Engineer: A tryptophan, beside a phenylalanine on a helix, marks this site on a bacterial valine-tRNA ligase.

The target sequence is: MSIEGSEIQAVSDYKVDLSLERVQETKKHIERISGYIEGYRFNLGAETIREFFWHTVCDVWIEEIKGELEGDTRVEKLSELLYILKENLKIMHPFVPFVTEAVWQELVTLGLAEGMLMEQQIRG

The starting 74-residue minibinder is: MSELERIKKTFDELFELLRELQKILIKYSFDIIFILISDGGGNNKSTVKRIAKKIEKAAKIEVKSMKEMKKKLE

Predicted structure:
């Protein structure tokens, strides 16, 4: 019965197109970081996470997606951004669990995620 | 360099990276969430401020936890 939940619900329900370039790059990043964690290369993992999140997601992709929010693909692009954020939170969680869990719980409050981040499976 | 010194240096470098990652995550998670909810019914600035405050509180707890872990390694 939310008054202002219709676009948020649409974004939450949208099945992200996994063939999208930014989605594919995110999946490659997740695999790379998972490998570093499995090999106990935590400093390299943290450095790689910082570089990807800051210089690719934040510096480039957020700005690109903001420019793509006009017209018919708005819900698709917002769901893509949500996907990217959620996947990055999952791989950051072993490194900064309190902050990433807090961000995840705010997504839960907004209807954009479910459960606890710490209970998500690590993807290898 | 002794094994112990190498281990301590490695953890110091990691903690510096993690603190930087926290700051970046807080700042840009705020921006991302604002984008995600900006059409959700007009002005959402108060909601985003509340979210940012909760995230910053968690960040302070995390820094405290990192400092306690570092003490245990020394």
């Amino acid at each position: 019965m939310s008054i202002e939940g219709s676009e948020i619900q649409a974004v939450s329900d949208y099945k992200v197109d996994l063939s999208l370039e930014r989605v594919q790059e995110t999946k490659k990043h997740i695999e790379r970081i998972s490998g570093y964690i499995e090999g106990y290369r935590f400093n390299l993992g943290a450095e790689t996470i910082r570089e990807f999140f800051w210089h690719t997601v934040c510096d480039v992709w957020i700005e690109e997606i903001k420019g793509e929010l006009e017209g018919d693909t708005r819900v698709e692009k917002l769901s893509e951004l949500l996907y990217i954020l959620k996947e990055n939170l999952k791989i950051m969680h072993p490194f900064v669990p309190f902050v990433t869990e807090a961000v995840w719980q705010e997504l839960v409050t907004l209807g954009l995620a479910e459960g606890m981040l710490m209970e998500q499976q690590i993807r290898g | 360099m002794s094994e112990l010194e190498r281990i301590k240096k490695t953890f110091d470098e990691l903690f510096e990276l993690l603190r930087e990652l926290q700051k970046i995550l807080i700042k840009y998670s705020f921006d991302i969430i604002f984008i995600l909810i900006s059409d959700g019914g007009g002005n959402n600035k108060s909601t985003v401020k509340r979210i940012a405050k909760k995230i910053e509180k968690a960040a302070k707890i995390e820094v405290k936890s990192m400092k306690e872990m570092k003490k245990k390694l020394e």

Analyst: Every structure and binding outcome here is a computer prediction, with nothing measured. Each design is compared with the parent sequence, the best so far, and only improvements carry forward.

Engineer: Is L21T with S38K beneficial, detrimental or neutral?

Analyst: Detrimental, in the prediction. On the binder's first helix, L21 rests against target I49 and M92, while the smaller, polar threonine keeps only M92. Binder S38 grazes target R74, and lysine finds no steady partner. Lost hydrophobic packing is a plausible cause.

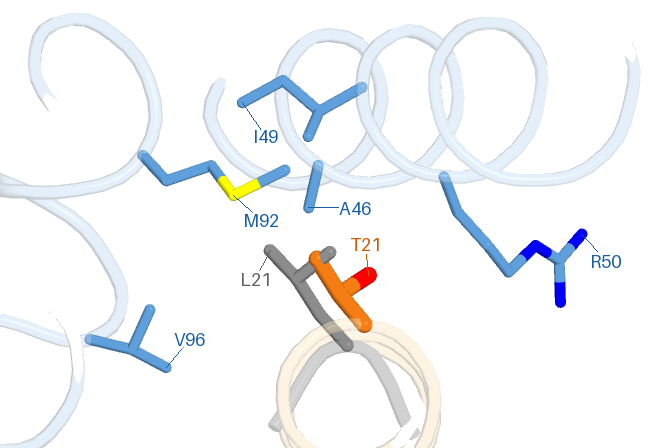
L21T near target I49 and M92, with the old side chain gray, the new one orange and target residues blue. The close-ups each come from a single predicted structure, whose polar contacts are dashed; only those that persist from model to model count as bonds in the text.

Engineer: Is binding gained or reduced with L18N and E62Q?

Analyst: Predicted binding is reduced. Binder N18 trades packing on target F95 for a hydrogen bond to its backbone and contact with V96. On the binder's second helix, E62 lies along target V96 through V99, hydrogen-bonding to the F98 and V99 backbone. Glutamine covers less and bonds only to F98. Either change could be responsible.

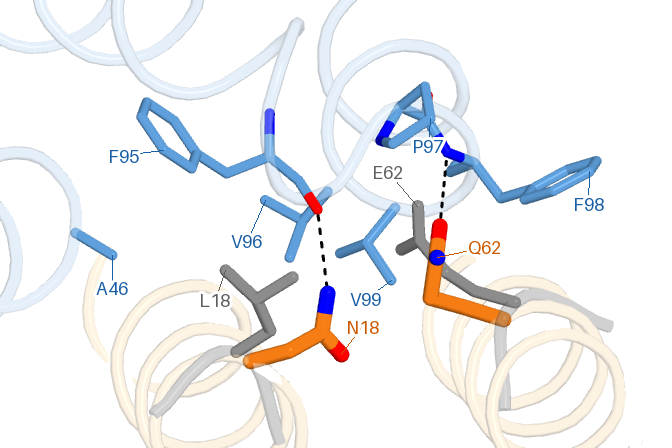
E62Q and L18N with target F95 through V99.

Engineer: Which binds more tightly, the parent sequence or the design with L18Y, L25R and L36S?

Analyst: The parent sequence is predicted to, by far. The design cannot be placed reliably on the target. Binder L25 normally sits among target F53, L89 and M92, where a charge probably fits poorly, but the leucines meeting target F95 and L78 are replaced too.

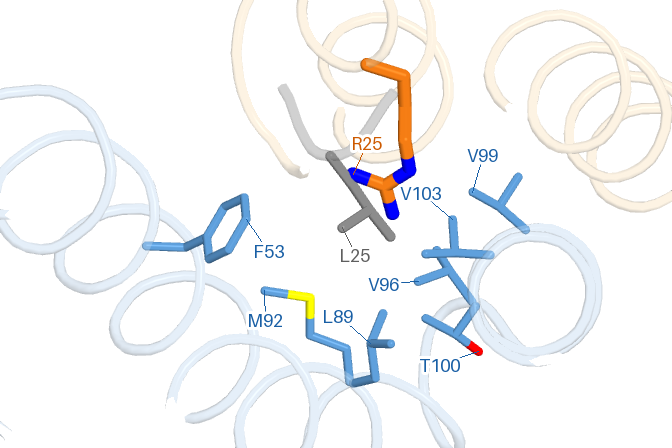
L25R laid onto the earlier pose, among target F53, L89 and M92.

Engineer: Is the combination of Q22S, I51L and A58R affinity-enhancing, affinity-reducing or neutral?

Analyst: Strongly affinity-reducing, as modelled. Binder S22 only brushes target V99, where glutamine packed, and L51 keeps target E106. Binder R58 meets target A102 and the pose shifts, suggesting too little room where alanine sat.

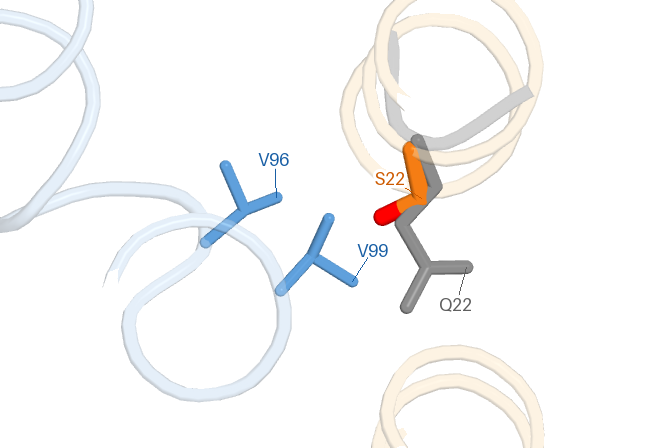
Q22S beside target V96 and V99.

Engineer: Which label suits L17Q with L21M?

Analyst: Neutral, by prediction. Binder M21 extends to target A46, F95 and V96. Binder Q17 leaves target A46 and hydrogen-bonds to R50, which loses its salt bridge with binder E20. Gains and losses may cancel.

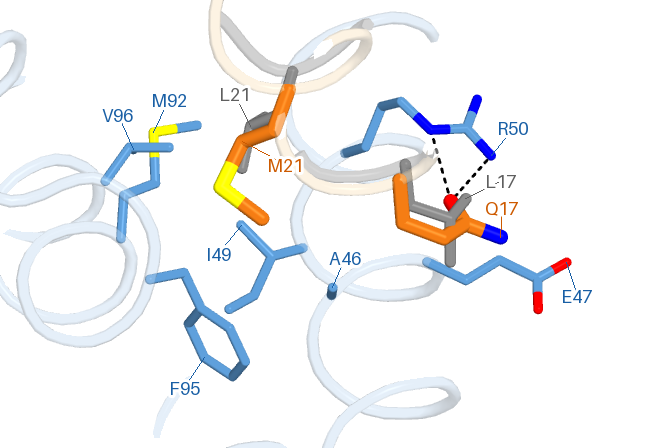
L21M and L17Q with target A46, R50, M92 and F95.

Engineer: Do Y28R and I37F gain binding or reduce it?

Analyst: They greatly reduce computed binding. Binder R28 forms salt bridges with target D59 and E63 but loses tyrosine's contact with I62, while binder F37 keeps target L110 and loses I8. The charge pairs apparently cannot make up for lost nonpolar packing.

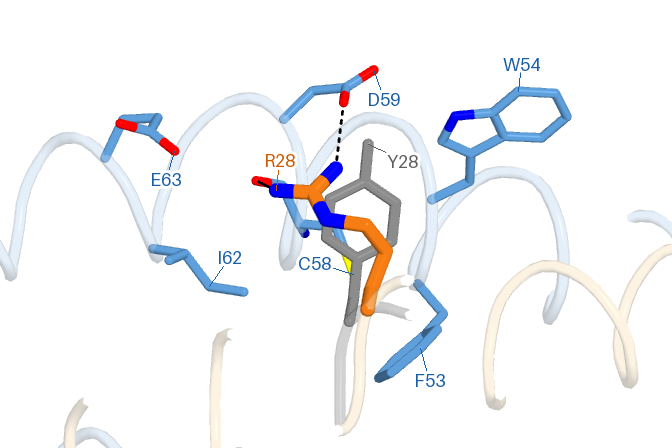
Y28R near target C58, D59, I62 and E63.

Engineer: Does the parent sequence or the design with L18F and A58K bind more tightly?

Analyst: The parent sequence, by a wide predicted margin. Binder F18 still meets target F95, K58 presses on target A102, and the pose shifts. As with arginine, a long, positive side chain at binder position 58 may displace the helices.

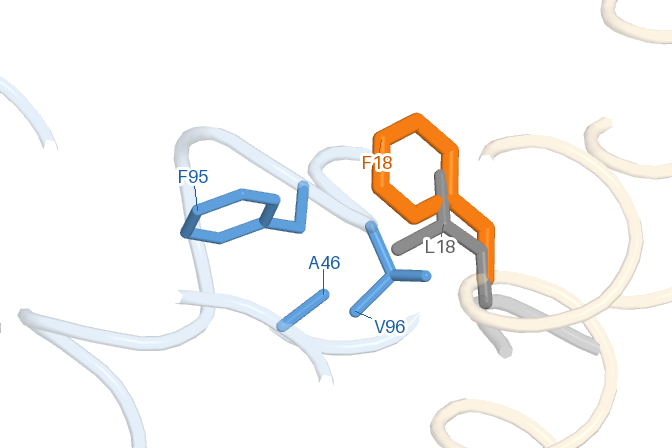
L18F beside target A46, F95 and V96.

Engineer: How would you classify Y28F, F30L and G40D together?

Analyst: Affinity-enhancing, in the prediction, so all three enter the parent sequence. Binder F28 keeps target C58 and I62 and adds F53, V57 and L85. Binder position 30 has no steady contact before or after, and loop position 40 only skims the target. Losing the hydroxyl probably lets the ring settle into a hydrophobic pocket, though that change is not isolated.

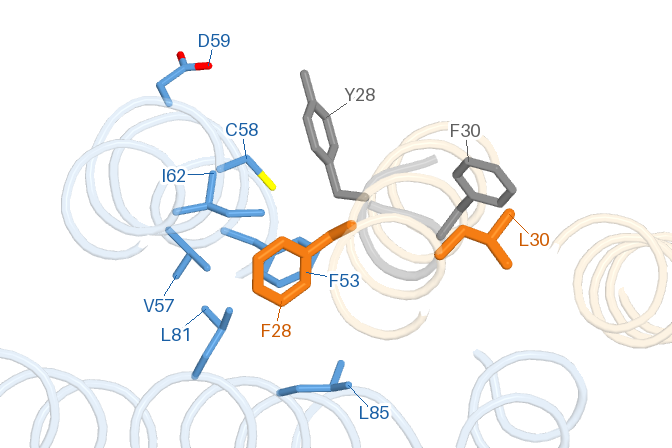
Y28F and F30L with target F53, V57, C58, I62 and L85.

Engineer: Are I24V and I35V beneficial, detrimental or neutral?

Analyst: Detrimental, as computed. Binder V24 retains target F53 and W54, and binder V35 retains target K66 and adds L81. Both side chains shrink, but their contacts don't explain the decline.

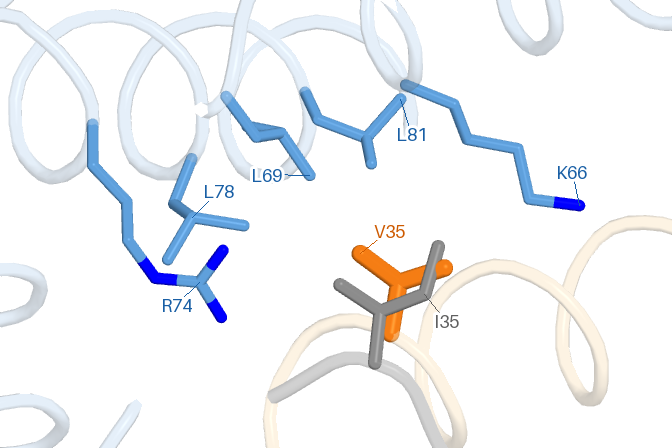
I35V near target K66 and L81.

Engineer: Does binding rise or fall with I26Y, I51H and E62M?

Analyst: It is expected to fall sharply. Binder Y26 loses target V99, although H51 gains a hydrogen bond to target E106. Binder M62 keeps only target V96, losing glutamate's backbone bonds and its packing on P97 and F98. A looser hold on this stretch may contribute.

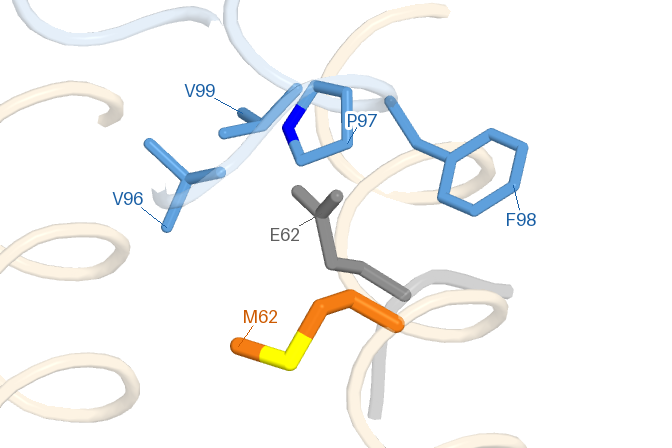
E62M beside target V96 through V99.

Engineer: Which is tighter, the design with Q22Y and I37N or the parent sequence?

Analyst: The prediction favors the parent sequence. Binder Y22 reaches target V99 as well as V96, but N37 scarcely reaches target L110, where isoleucine packed. A polar amide probably suits that nonpolar patch poorly.

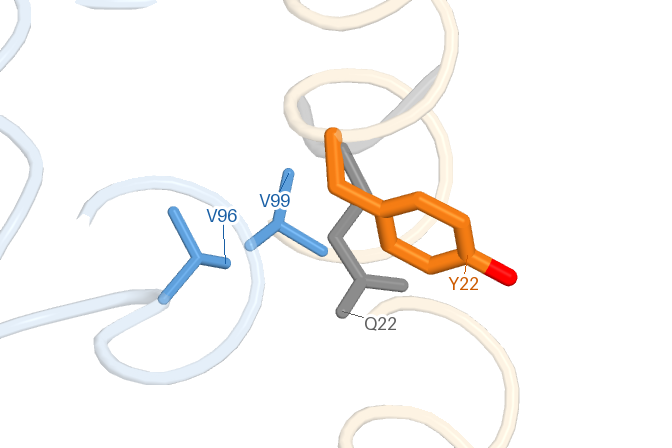
Q22Y with target V96 and V99.

Engineer: How do F28Y, I51Y and E62M classify for affinity?

Analyst: Strongly affinity-reducing by prediction, with no dependable bound arrangement. The changes restore the hydroxyl at binder position 28, enlarge the residue facing target E106 and remove the glutamate beside target F98. Their effects cannot be separated.

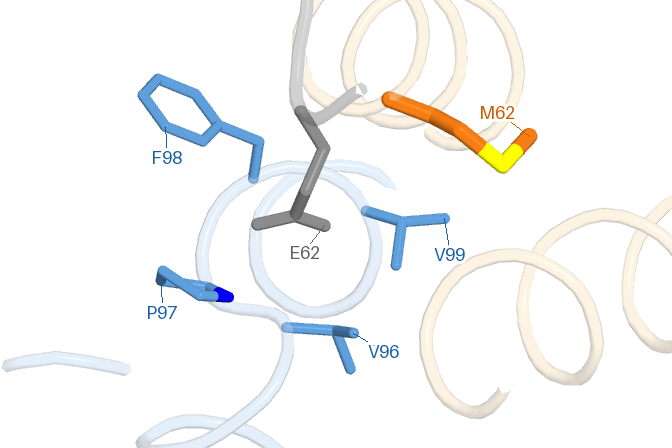
E62M laid onto the earlier pose, beside target V96 through V99.

Engineer: What label fits L18F, I35V and L36M?

Analyst: Detrimental, as modelled. Binder F18 keeps target F95 but trades V96 for A46. Binder V35 keeps target K66, and M36 trades target V11 for L82 and L112. Binder T10 also loses its backbone hydrogen bond to target N43, as in the earlier L18F design, so the ring may nudge the helix.

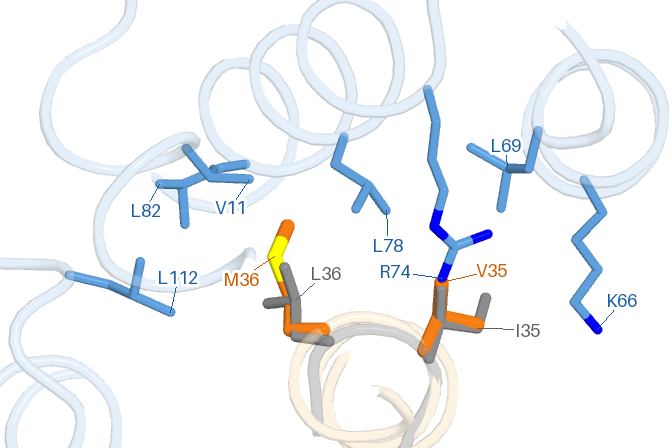
L36M and I35V with target K66, L78, L82 and L112.

Engineer: Is binding gained or reduced with L17I and I32V?

Analyst: Gained, in the prediction, and both join the parent sequence. Binder I17 keeps target A46 and E47 and adds R50, while the smaller V32 still meets target L81 and L85. These beta-branched side chains may fit more snugly, but neither can take sole credit.

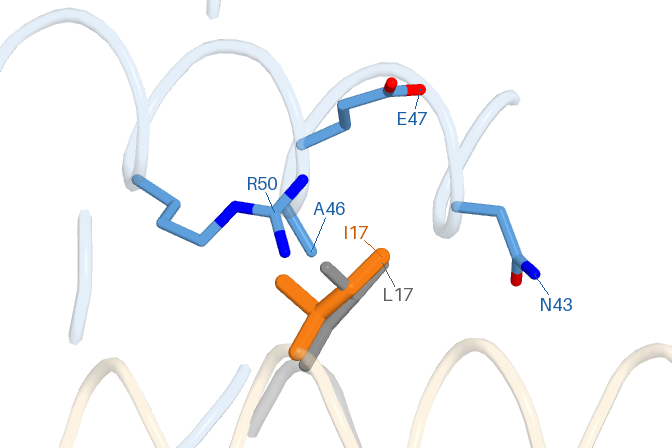
L17I near target A46, E47 and R50.

Engineer: Between the parent sequence and the design with L36R and I61W, which holds more tightly?

Analyst: The parent sequence is expected to. Binder L36 rests on target L78, whereas arginine only grazes E4 and R74. Binder W61 meets target F98 just as isoleucine does, so the lost leucine contact seems the likelier cause.

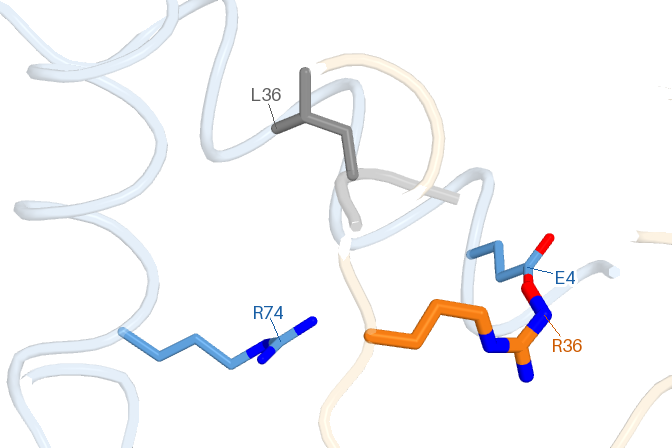
L36R near target E4 and R74, with the old binder laid onto the new pose.

Engineer: Do I24L, K54R and E62Q enhance affinity, reduce it or leave it alone?

Analyst: Predicted affinity is about the same. Binder L24 keeps target F53 and W54, and binder R54 preserves the salt bridge to target E106. Binder Q62 loses the bonds to the target backbone, suggesting they are dispensable here or offset by the other changes.

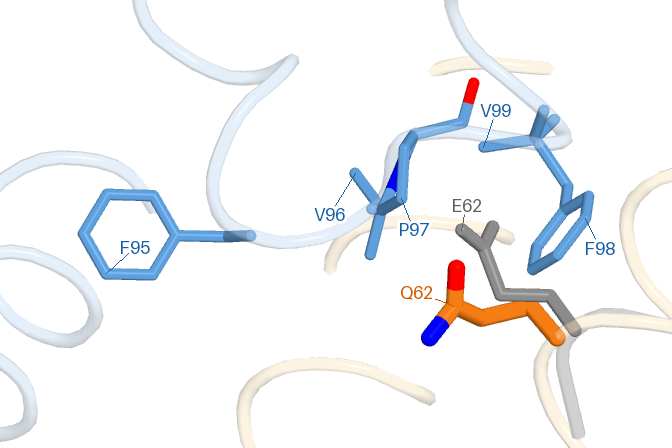
E62Q beside target F95 through V99.

Engineer: Is I33F with D39N beneficial, detrimental or neutral?

Analyst: Neutral, as computed. Binder F33 spreads from target L110 onto V103, E106 and L107, and binder N39 removes a negative charge near target E7. Binder I55 loses target E106, which may offset those gains.

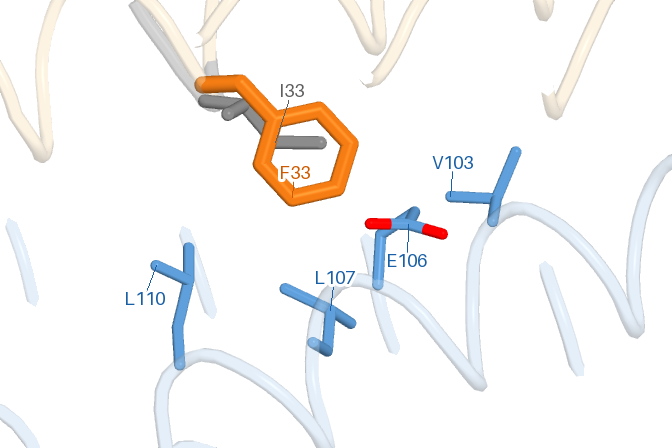
I33F among target V103, E106, L107 and L110.

Engineer: Which design is best overall?

Analyst: The one carrying L17I, Y28F, F30L, I32V and G40D. It is predicted to bind far better than the start, with a confidently modelled interface.

Its sequence is: MSELERIKKTFDELFEILRELQKILIKFSLDVIFILISDDGGNNKSTVKRIAKKIEKAAKIEVKSMKEMKKKLE

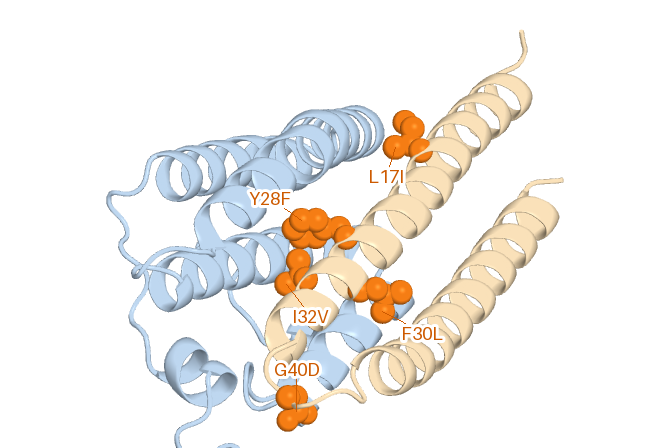
The final complex, with the target pale blue, the binder pale orange and side chains that differ from the start as orange spheres.

Engineer: What does this target want from a binder?

Analyst: The predictions favor a hydrophobic face on the first helix, though changes come in groups, so each preference is an inference. At its centre, binder F28 fills the pocket of target F53, V57, I62 and L85, flanked by binder L25 and a compact V32. Aliphatic side chains at binder positions 17, 18, 24, 36 and 37 extend that face, with leucine or methionine at 21.

On the second helix, they favor isoleucine at 51, a small alanine at 58 and glutamate at 62 against the target's F98 and V99 backbone, with glutamine tolerated in one combination. Binder E20 and K54 supply salt bridges to target R50 and E106.

They disfavor designs with charged or polar residues at binder positions 21, 25, 28, 36 or 37, aromatic rings at 18, long positive side chains at 58, or methionine at 62. Extra contacts alone do not ensure better predicted binding.